Interviewer: An arginine on one of the target's helices faces both aspartates and a tyrosine of our starting antibody Fv. The target is small ribosomal subunit protein bS16 from Oleidesulfovibrio alaskensis.

Its sequence is: MAVKLRLTRMGNKKRAFYRIIAINSEARREGRPLDYIGYYNPMVDPAEVKIDTEKVQKWLERGAEPTDTVRALLKKNAQ

The Fv starts as: VH: QVQLLESGAELARPGASVKLSCKASGYTFTKFPMQWVRQRPGQGLEWIGAINPKNGDTRYSQKFKGKATLTADTSSSTASMQLSSLASEDSAVYYCARMNVTVGYWGQGTSVTVSS VL: DIQMTQSPSSLSASLGGKVTITCKANQDIDDKLAWYQHKPGKGPRLLIYYAAVRMSGISSRFSGSGSGRDYSFSISNLEPEDAATYYCLQGDTSSLTFGGGTKLEIK

Modelled complex:
Amino acid sequence: MAVKLRLTRMGNKKRAFYRIIAINSEARREGRPLDYIGYYNPMVDPAEVKIDTEKVQKWLERGAEPTDTVRALLKKNAQ
Amino acid sequence: QVQLLESGAELARPGASVKLSCKASGYTFTKFPMQWVRQRPGQGLEWIGAINPKNGDTRYSQKFKGKATLTADTSSSTASMQLSSLASEDSAVYYCARMNVTVGYWGQGTSVTVSS
Amino acid sequence: DIQMTQSPSSLSASLGGKVTITCKANQDIDDKLAWYQHKPGKGPRLLIYYAAVRMSGISSRFSGSGSGRDYSFSISNLEPEDAATYYCLQGDTSSLTFGGGTKLEIK
């Protein structure tokens, strides 16, 4: 099972906004996410992050691998 | 509700073998590896190995290769560990667990006592 | 082979105080590390997963931090129920390694 936890961009070119998603690592960028686990809005100060930690734990148990960016967001926003 | 129910205490002589069992309920047995962990009296937790119940693949800590043999029976949702050539240093509490660095469901532990 | 060095092996502390326990790996483990509490007669209890994420229902008095090879676990505002042995655990899908443990006594 090749599942990644990664960001997917939602905003326009000048207003970045990201969903945090679980997705099959072989999927195209347009492929459907397996799950939506939160969001990251870097356009406000401090940046807004929301993470569903129950979903994250379930995906991590199933072998999902977070990207470096998602891993950093999890660690910063778990405390 | 995930439950892991381990078999009862074992008393054995040196050189014998014992087989410990762990019956899983409350989840799909074949979807997750089953781990085995030992704790000797006054010592820390030691990982023994794991089995993937779907295909029977096993992994062992180097220390326990040749000592432990892991099997799984999908029809009864039961994982088993055979300990061979028992010695006094094998006296310990043995846990089955569905656990890793993200989840932790543990059996109650099975005591094995090896005495001459 | 991944080796985990956990320090200290034992620790005595006062009610209301704070303690810190460390684990060091012999290679980078990419935050694949958990902290367990183990009391006599009970199964081990997972407190912190993925280096820093508290399990649901675990008090914010427990925290984890670190990255790469060096990880820390802290308990603040110590209570009598915190007396236990604490273990780090590292691993991925291939193998698991416990630290040597830290026995915490509350005086």

How should I read what follows?

Designer: The structures are models, so every effect on binding is a prediction, not a measurement. Numbering runs sequentially along each chain. Binder residues carry VH or VL, and the others belong to the target. The parent sequence is the best design so far.

Interviewer: How does a variant with VH F32I and VL K32D compare with the starting design?

Designer: It outperforms it in predicted affinity. VH Phe32 rests against Glu61, whereas the smaller isoleucine only grazes Glu61 and Gly63. VL position 32 trades a salt bridge with Glu65 for one with Arg71. VH Arg98 exchanges its Glu61 salt bridge for a hydrogen bond to that residue's backbone, and VH Tyr105 now leans on Glu61 and hydrogen-bonds to it. VH Thr102 loses a backbone hydrogen bond to Gln57. Neither change can take the credit from this comparison, and both enter the parent sequence.

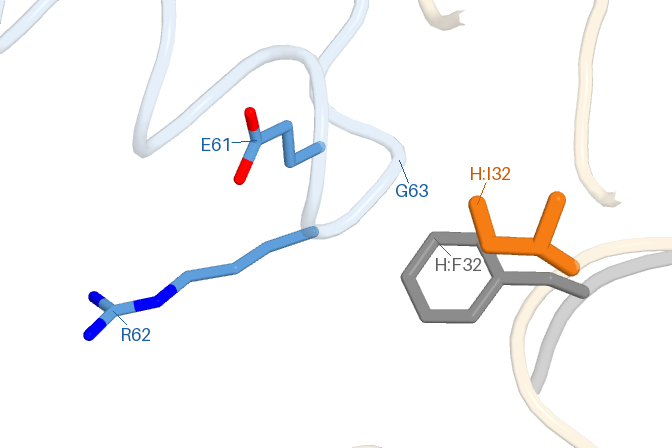
VH F32I near Glu61, Arg62 and Gly63, with the old binder laid onto the new pose, the old side chain gray, the new one orange and target residues blue. Each close-up shows one of several predicted models, with close polar atoms joined by dashes; the description keeps to bonds found in a majority of the models.

Interviewer: What do VH I32F and VL D92Y together do to affinity?

Designer: They reduce it sharply in the model. The Fv takes a different pose, with the phenylalanine against Glu61 and Gly63. VL Asp92 has no steady contact, and its replacement merely brushes Lys58. Either change could be responsible.

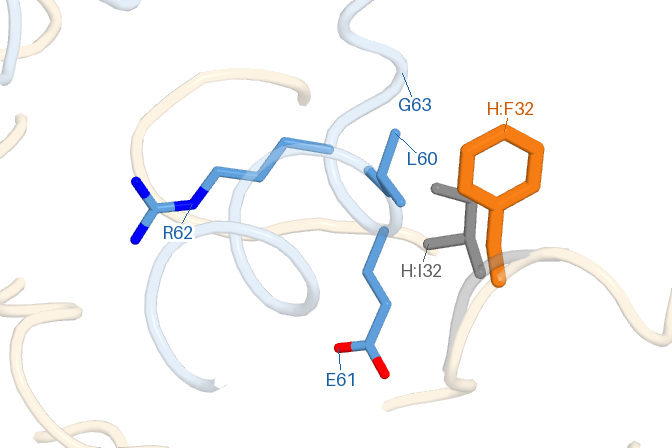
VH I32F near Leu60, Glu61, Arg62 and Gly63, with the old binder laid onto the new pose.

Interviewer: Is binding preserved with VH I32F alone?

Designer: No, it is predicted to be far weaker, and the complex has no reliable arrangement. The aromatic ring may be too bulky beside Glu61 and Gly63, so VH Ile32 stays.

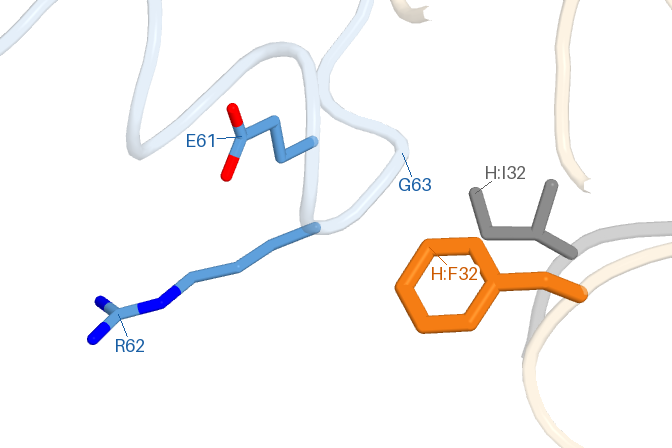
VH I32F near Glu61, Arg62 and Gly63, with the variant laid onto the earlier pose.

Interviewer: How does VL Y49K with VL S56T compare with the parent sequence?

Designer: It falls far short in predicted affinity, and its placement is uncertain. In the parent sequence, framework residue VL Tyr49 covers Leu60, and VL Ser56 makes a backbone hydrogen bond to Gln57. Lysine is probably a poor partner for leucine, but the threonine may contribute too.

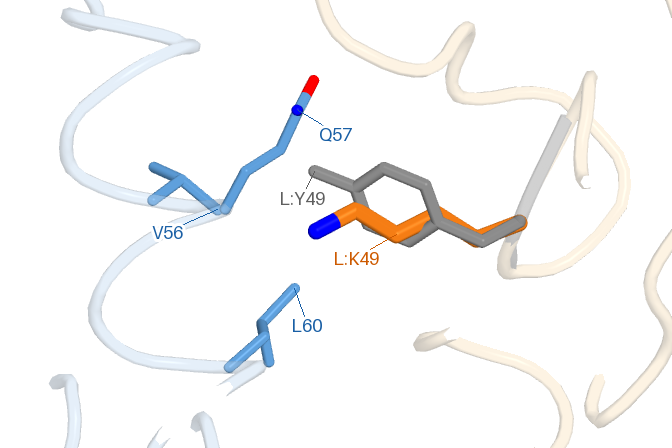
VL Y49K near Val56, Gln57 and Leu60, with the variant laid onto the earlier pose.

Interviewer: What does VH T102H do to affinity?

Designer: It lowers it greatly, by prediction. VH Thr102, in the third heavy-chain loop, sits against Leu60. With histidine the Fv docks differently, and the ring just skims Arg62. A larger polar side chain seems ill suited to that leucine contact.

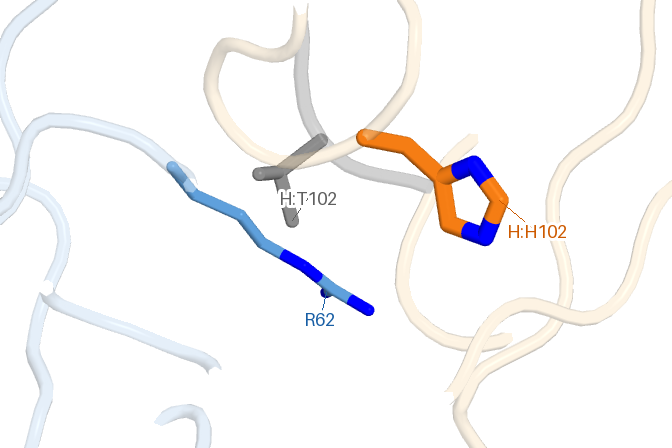
VH T102H near Arg62, with the old binder laid onto the new pose.

Interviewer: Is binding preserved with VH I32N?

Designer: No, a large loss is expected, with no dependable docking. Asparagine is close to isoleucine in size but polar. Taken with the phenylalanine result, this suggests a need for a compact, nonpolar side chain, though the light touch on Glu61 and Gly63 hardly explains such sensitivity.

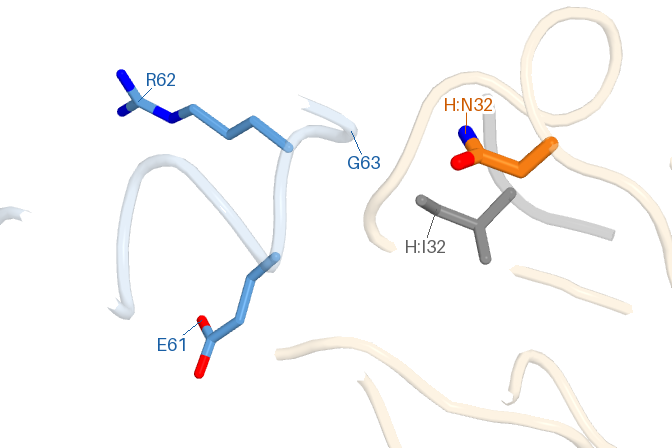
VH I32N near Glu61, Arg62 and Gly63.

Interviewer: How does VL D30G with VL Y50P compare?

Designer: It falls far below the parent sequence in predicted affinity, and the model cannot place it with confidence. VL Asp30 has a backbone hydrogen bond to Arg71, and VL Tyr50 lies across Pro66, Arg71 and Leu74. Proline removes that broad ring and constrains its loop, while glycine loosens the neighboring loop. Either could do the damage.

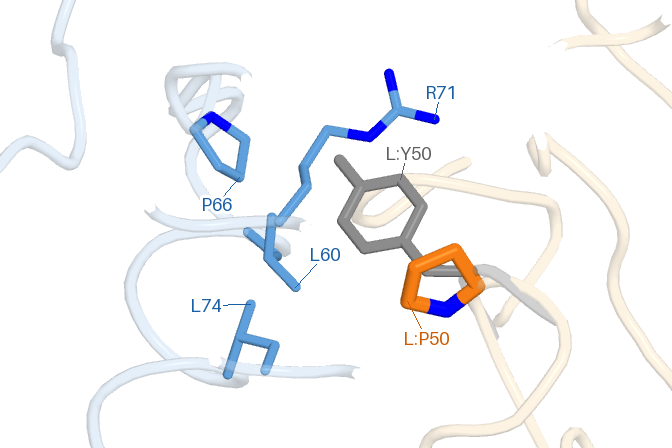
VL Y50P near Leu60, Pro66, Arg71 and Leu74, with the variant laid onto the earlier pose.

Interviewer: What do VL R54L and VL D92Y do to affinity?

Designer: They cut the predicted affinity steeply and leave the docking unresolved. VL Arg54 only grazes Gln57 and Ala78, and VL Asp92 has no lasting contact, so the contacts don't explain it. D92Y has now appeared twice with large losses, but never alone.

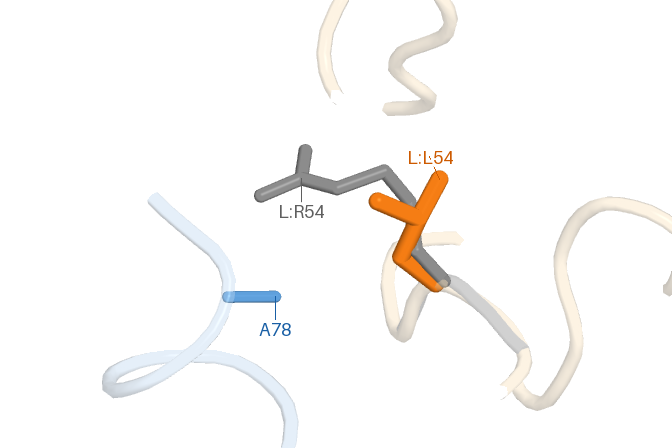
VL R54L near Ala78, with the variant laid onto the earlier pose.

Interviewer: Is binding preserved with VL D32K?

Designer: Preserved and improved, the model predicts. The aspartate's salt bridge with Arg71 goes, and the restored lysine lies against that arginine despite their like charges. However, VL Asp30 now forms a salt bridge with Arg71, and VL Val53 gains contact with Ala78, while VL Ala52 leaves Lys75. Those gains and the lysine's long hydrocarbon stem may outweigh the repulsion. This variant becomes the parent sequence.

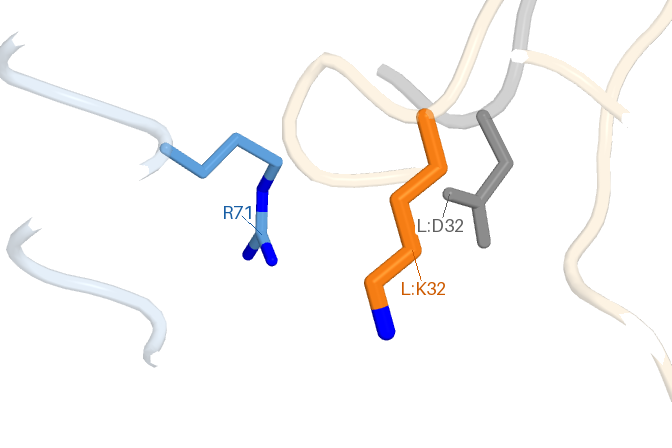
VL D32K beside Arg71.

Interviewer: How does VH N55D compare?

Designer: It matches the parent sequence closely in predicted affinity. Neither side chain at this spot in the second heavy-chain loop makes steady contact, so the added charge presumably has nothing to act on. The change is not kept.

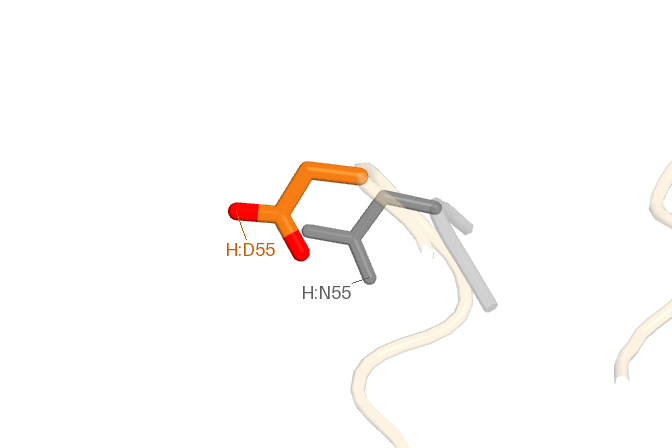
VH N55D, with no target residue close enough to be drawn.

Interviewer: What does VH Y105E do to affinity?

Designer: It reduces it, according to the model. VH Tyr105 offers Glu61 a hydrogen bond and a ring to rest on. Glutamate gives up both and puts one negative charge beside another, which a regained contact between VL Ala52 and Lys75 apparently cannot offset.

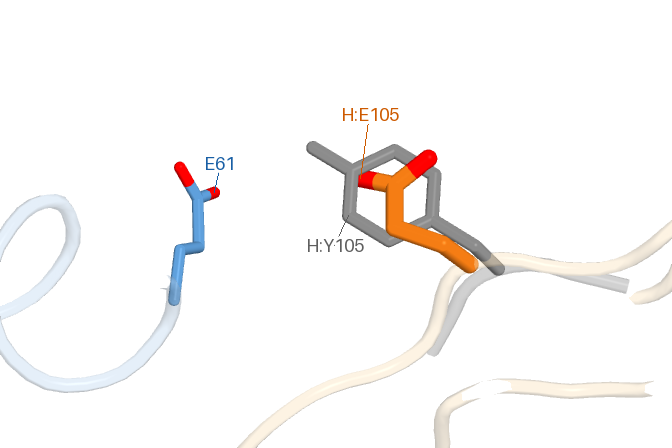
VH Y105E beside Glu61.

Interviewer: Is binding preserved with VH T102Y and VL D31E?

Designer: No, it is predicted to drop a long way. The tyrosine still meets Leu60, and the glutamate keeps the aspartate's packing and salt bridge with Lys75. But although VL Tyr49 gains Gln57, VL Lys32 loses its packing against Arg71, and VL Tyr50 loses Leu74. The longer side chains may displace their neighbors, though I can't say which matters more.

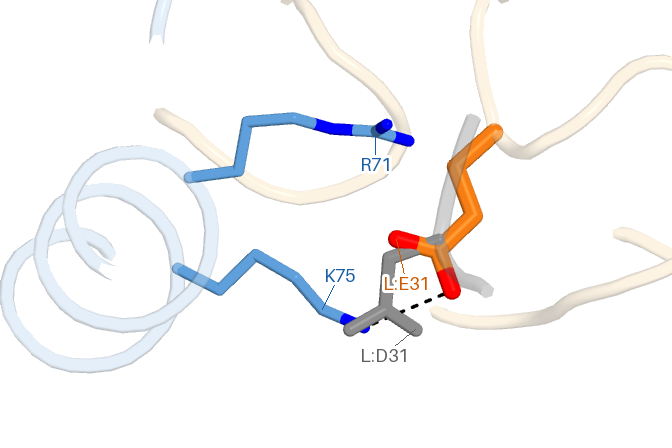
VL D31E near Arg71 and Lys75.

Interviewer: How does VH Y105K with VL K32Y compare?

Designer: It trails the parent sequence badly in predicted affinity. The new VH lysine scarcely reaches Glu61, despite their opposite charges, and the hydrogen bond is gone. The new VL tyrosine still lies against Arg71, but VL Val53 loses Ala78. Both replacements at VH 105 are consistent with a need for tyrosine, although here the VL change may share the blame.

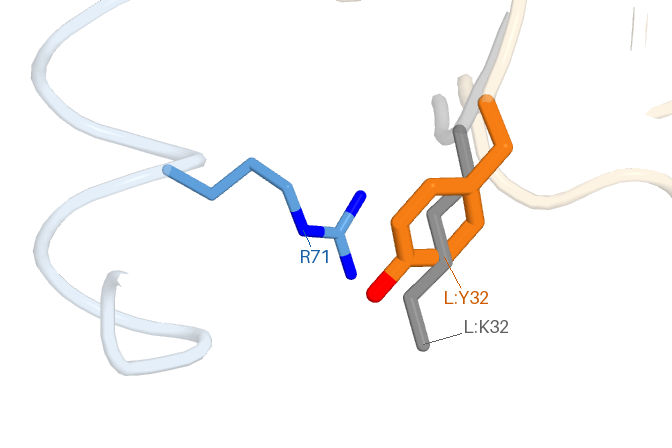
VL K32Y beside Arg71.

Interviewer: What do VL Y50F and VL S56A do to affinity?

Designer: They leave the predicted affinity about the same. Phenylalanine covers Pro66, Arg71 and Leu74 as tyrosine does, and alanine keeps the backbone hydrogen bond to Gln57. Both hydroxyl groups look dispensable, but the parent sequence stays.

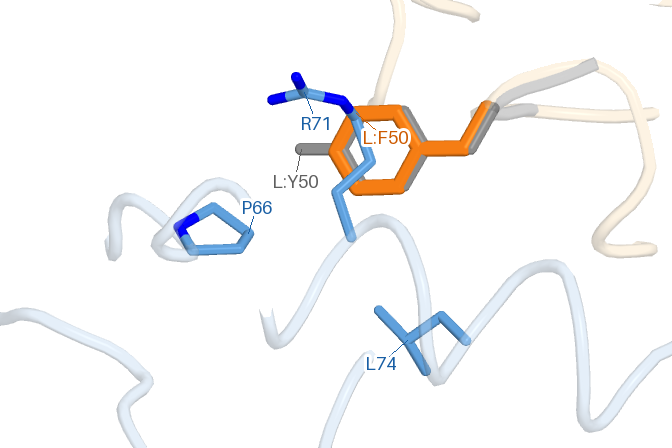
VL Y50F near Pro66, Arg71 and Leu74.

Interviewer: Is binding preserved with VH V103Y and VL S56G?

Designer: Yes, it is predicted to be essentially preserved. The tyrosine keeps the valine's contact with Leu60 and also reaches Glu61. Glycine retains the Gln57 hydrogen bond, which needs no side chain at VL 56. With no clear gain, neither change is kept.

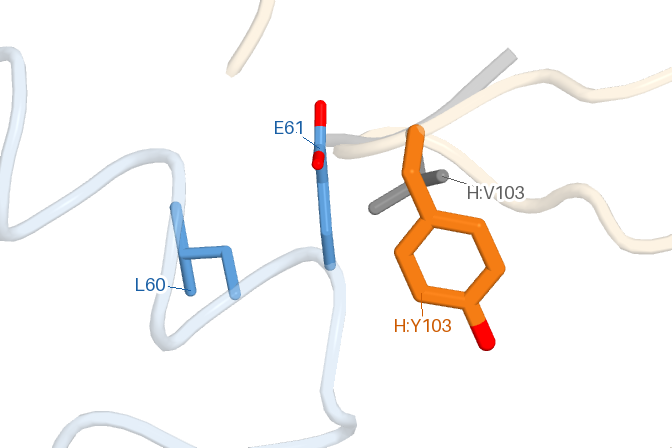
VH V103Y near Leu60 and Glu61.

Interviewer: How does VL A51R compare?

Designer: It falls far short of the parent sequence in predicted affinity, with no trustworthy placement. VL Ala51 lightly touches Lys75. Arginine would bring bulk and positive charge toward Lys75 and Lys76, which is a plausible cause.

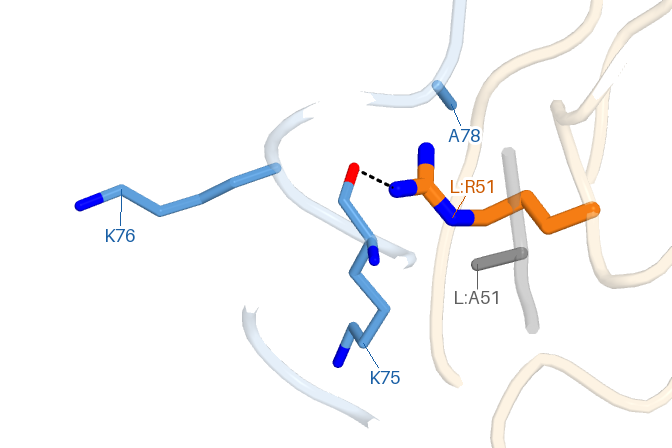
VL A51R near Lys75, Lys76 and Ala78.

Interviewer: Which design is best overall?

Designer: The variant with VL Lys32 restored. It differs from the start only by VH F32I, yet it is predicted to bind far better, with a confidently modeled interface.

Its sequence is: VH: QVQLLESGAELARPGASVKLSCKASGYTFTKIPMQWVRQRPGQGLEWIGAINPKNGDTRYSQKFKGKATLTADTSSSTASMQLSSLASEDSAVYYCARMNVTVGYWGQGTSVTVSS VL: DIQMTQSPSSLSASLGGKVTITCKANQDIDDKLAWYQHKPGKGPRLLIYYAAVRMSGISSRFSGSGSGRDYSFSISNLEPEDAATYYCLQGDTSSLTFGGGTKLEIK

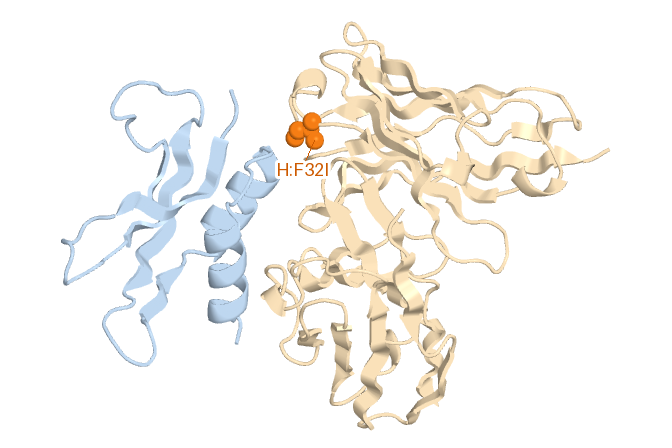
The final complex, with the target pale blue, the binder pale orange and the side chain that differs from the start as orange spheres.

Interviewer: So what does this target want from a binder?

Designer: Around Glu61, the predictions favor isoleucine at VH 32, tyrosine at VH 105, and VH Arg98 bonding to the target's backbone. Leu60 is covered by VL Tyr49, a compact threonine at VH 102, and valine or tyrosine at VH 103. They favor an aromatic ring at VL 50 across Pro66, Arg71 and Leu74, with VL Val53 against Leu74 and Ala78. Arg71 and Lys75 pair with VL Asp30 and VL Asp31, respectively, while lysine does better than aspartate at VL 32. Small residues at VL 56 all keep the backbone bond to Gln57.

The predictions argue against phenylalanine or asparagine at VH 32, histidine at VH 102, a negative charge at VH 105 beside Glu61, and a bulky positive side chain at VL 51 beside Lys75.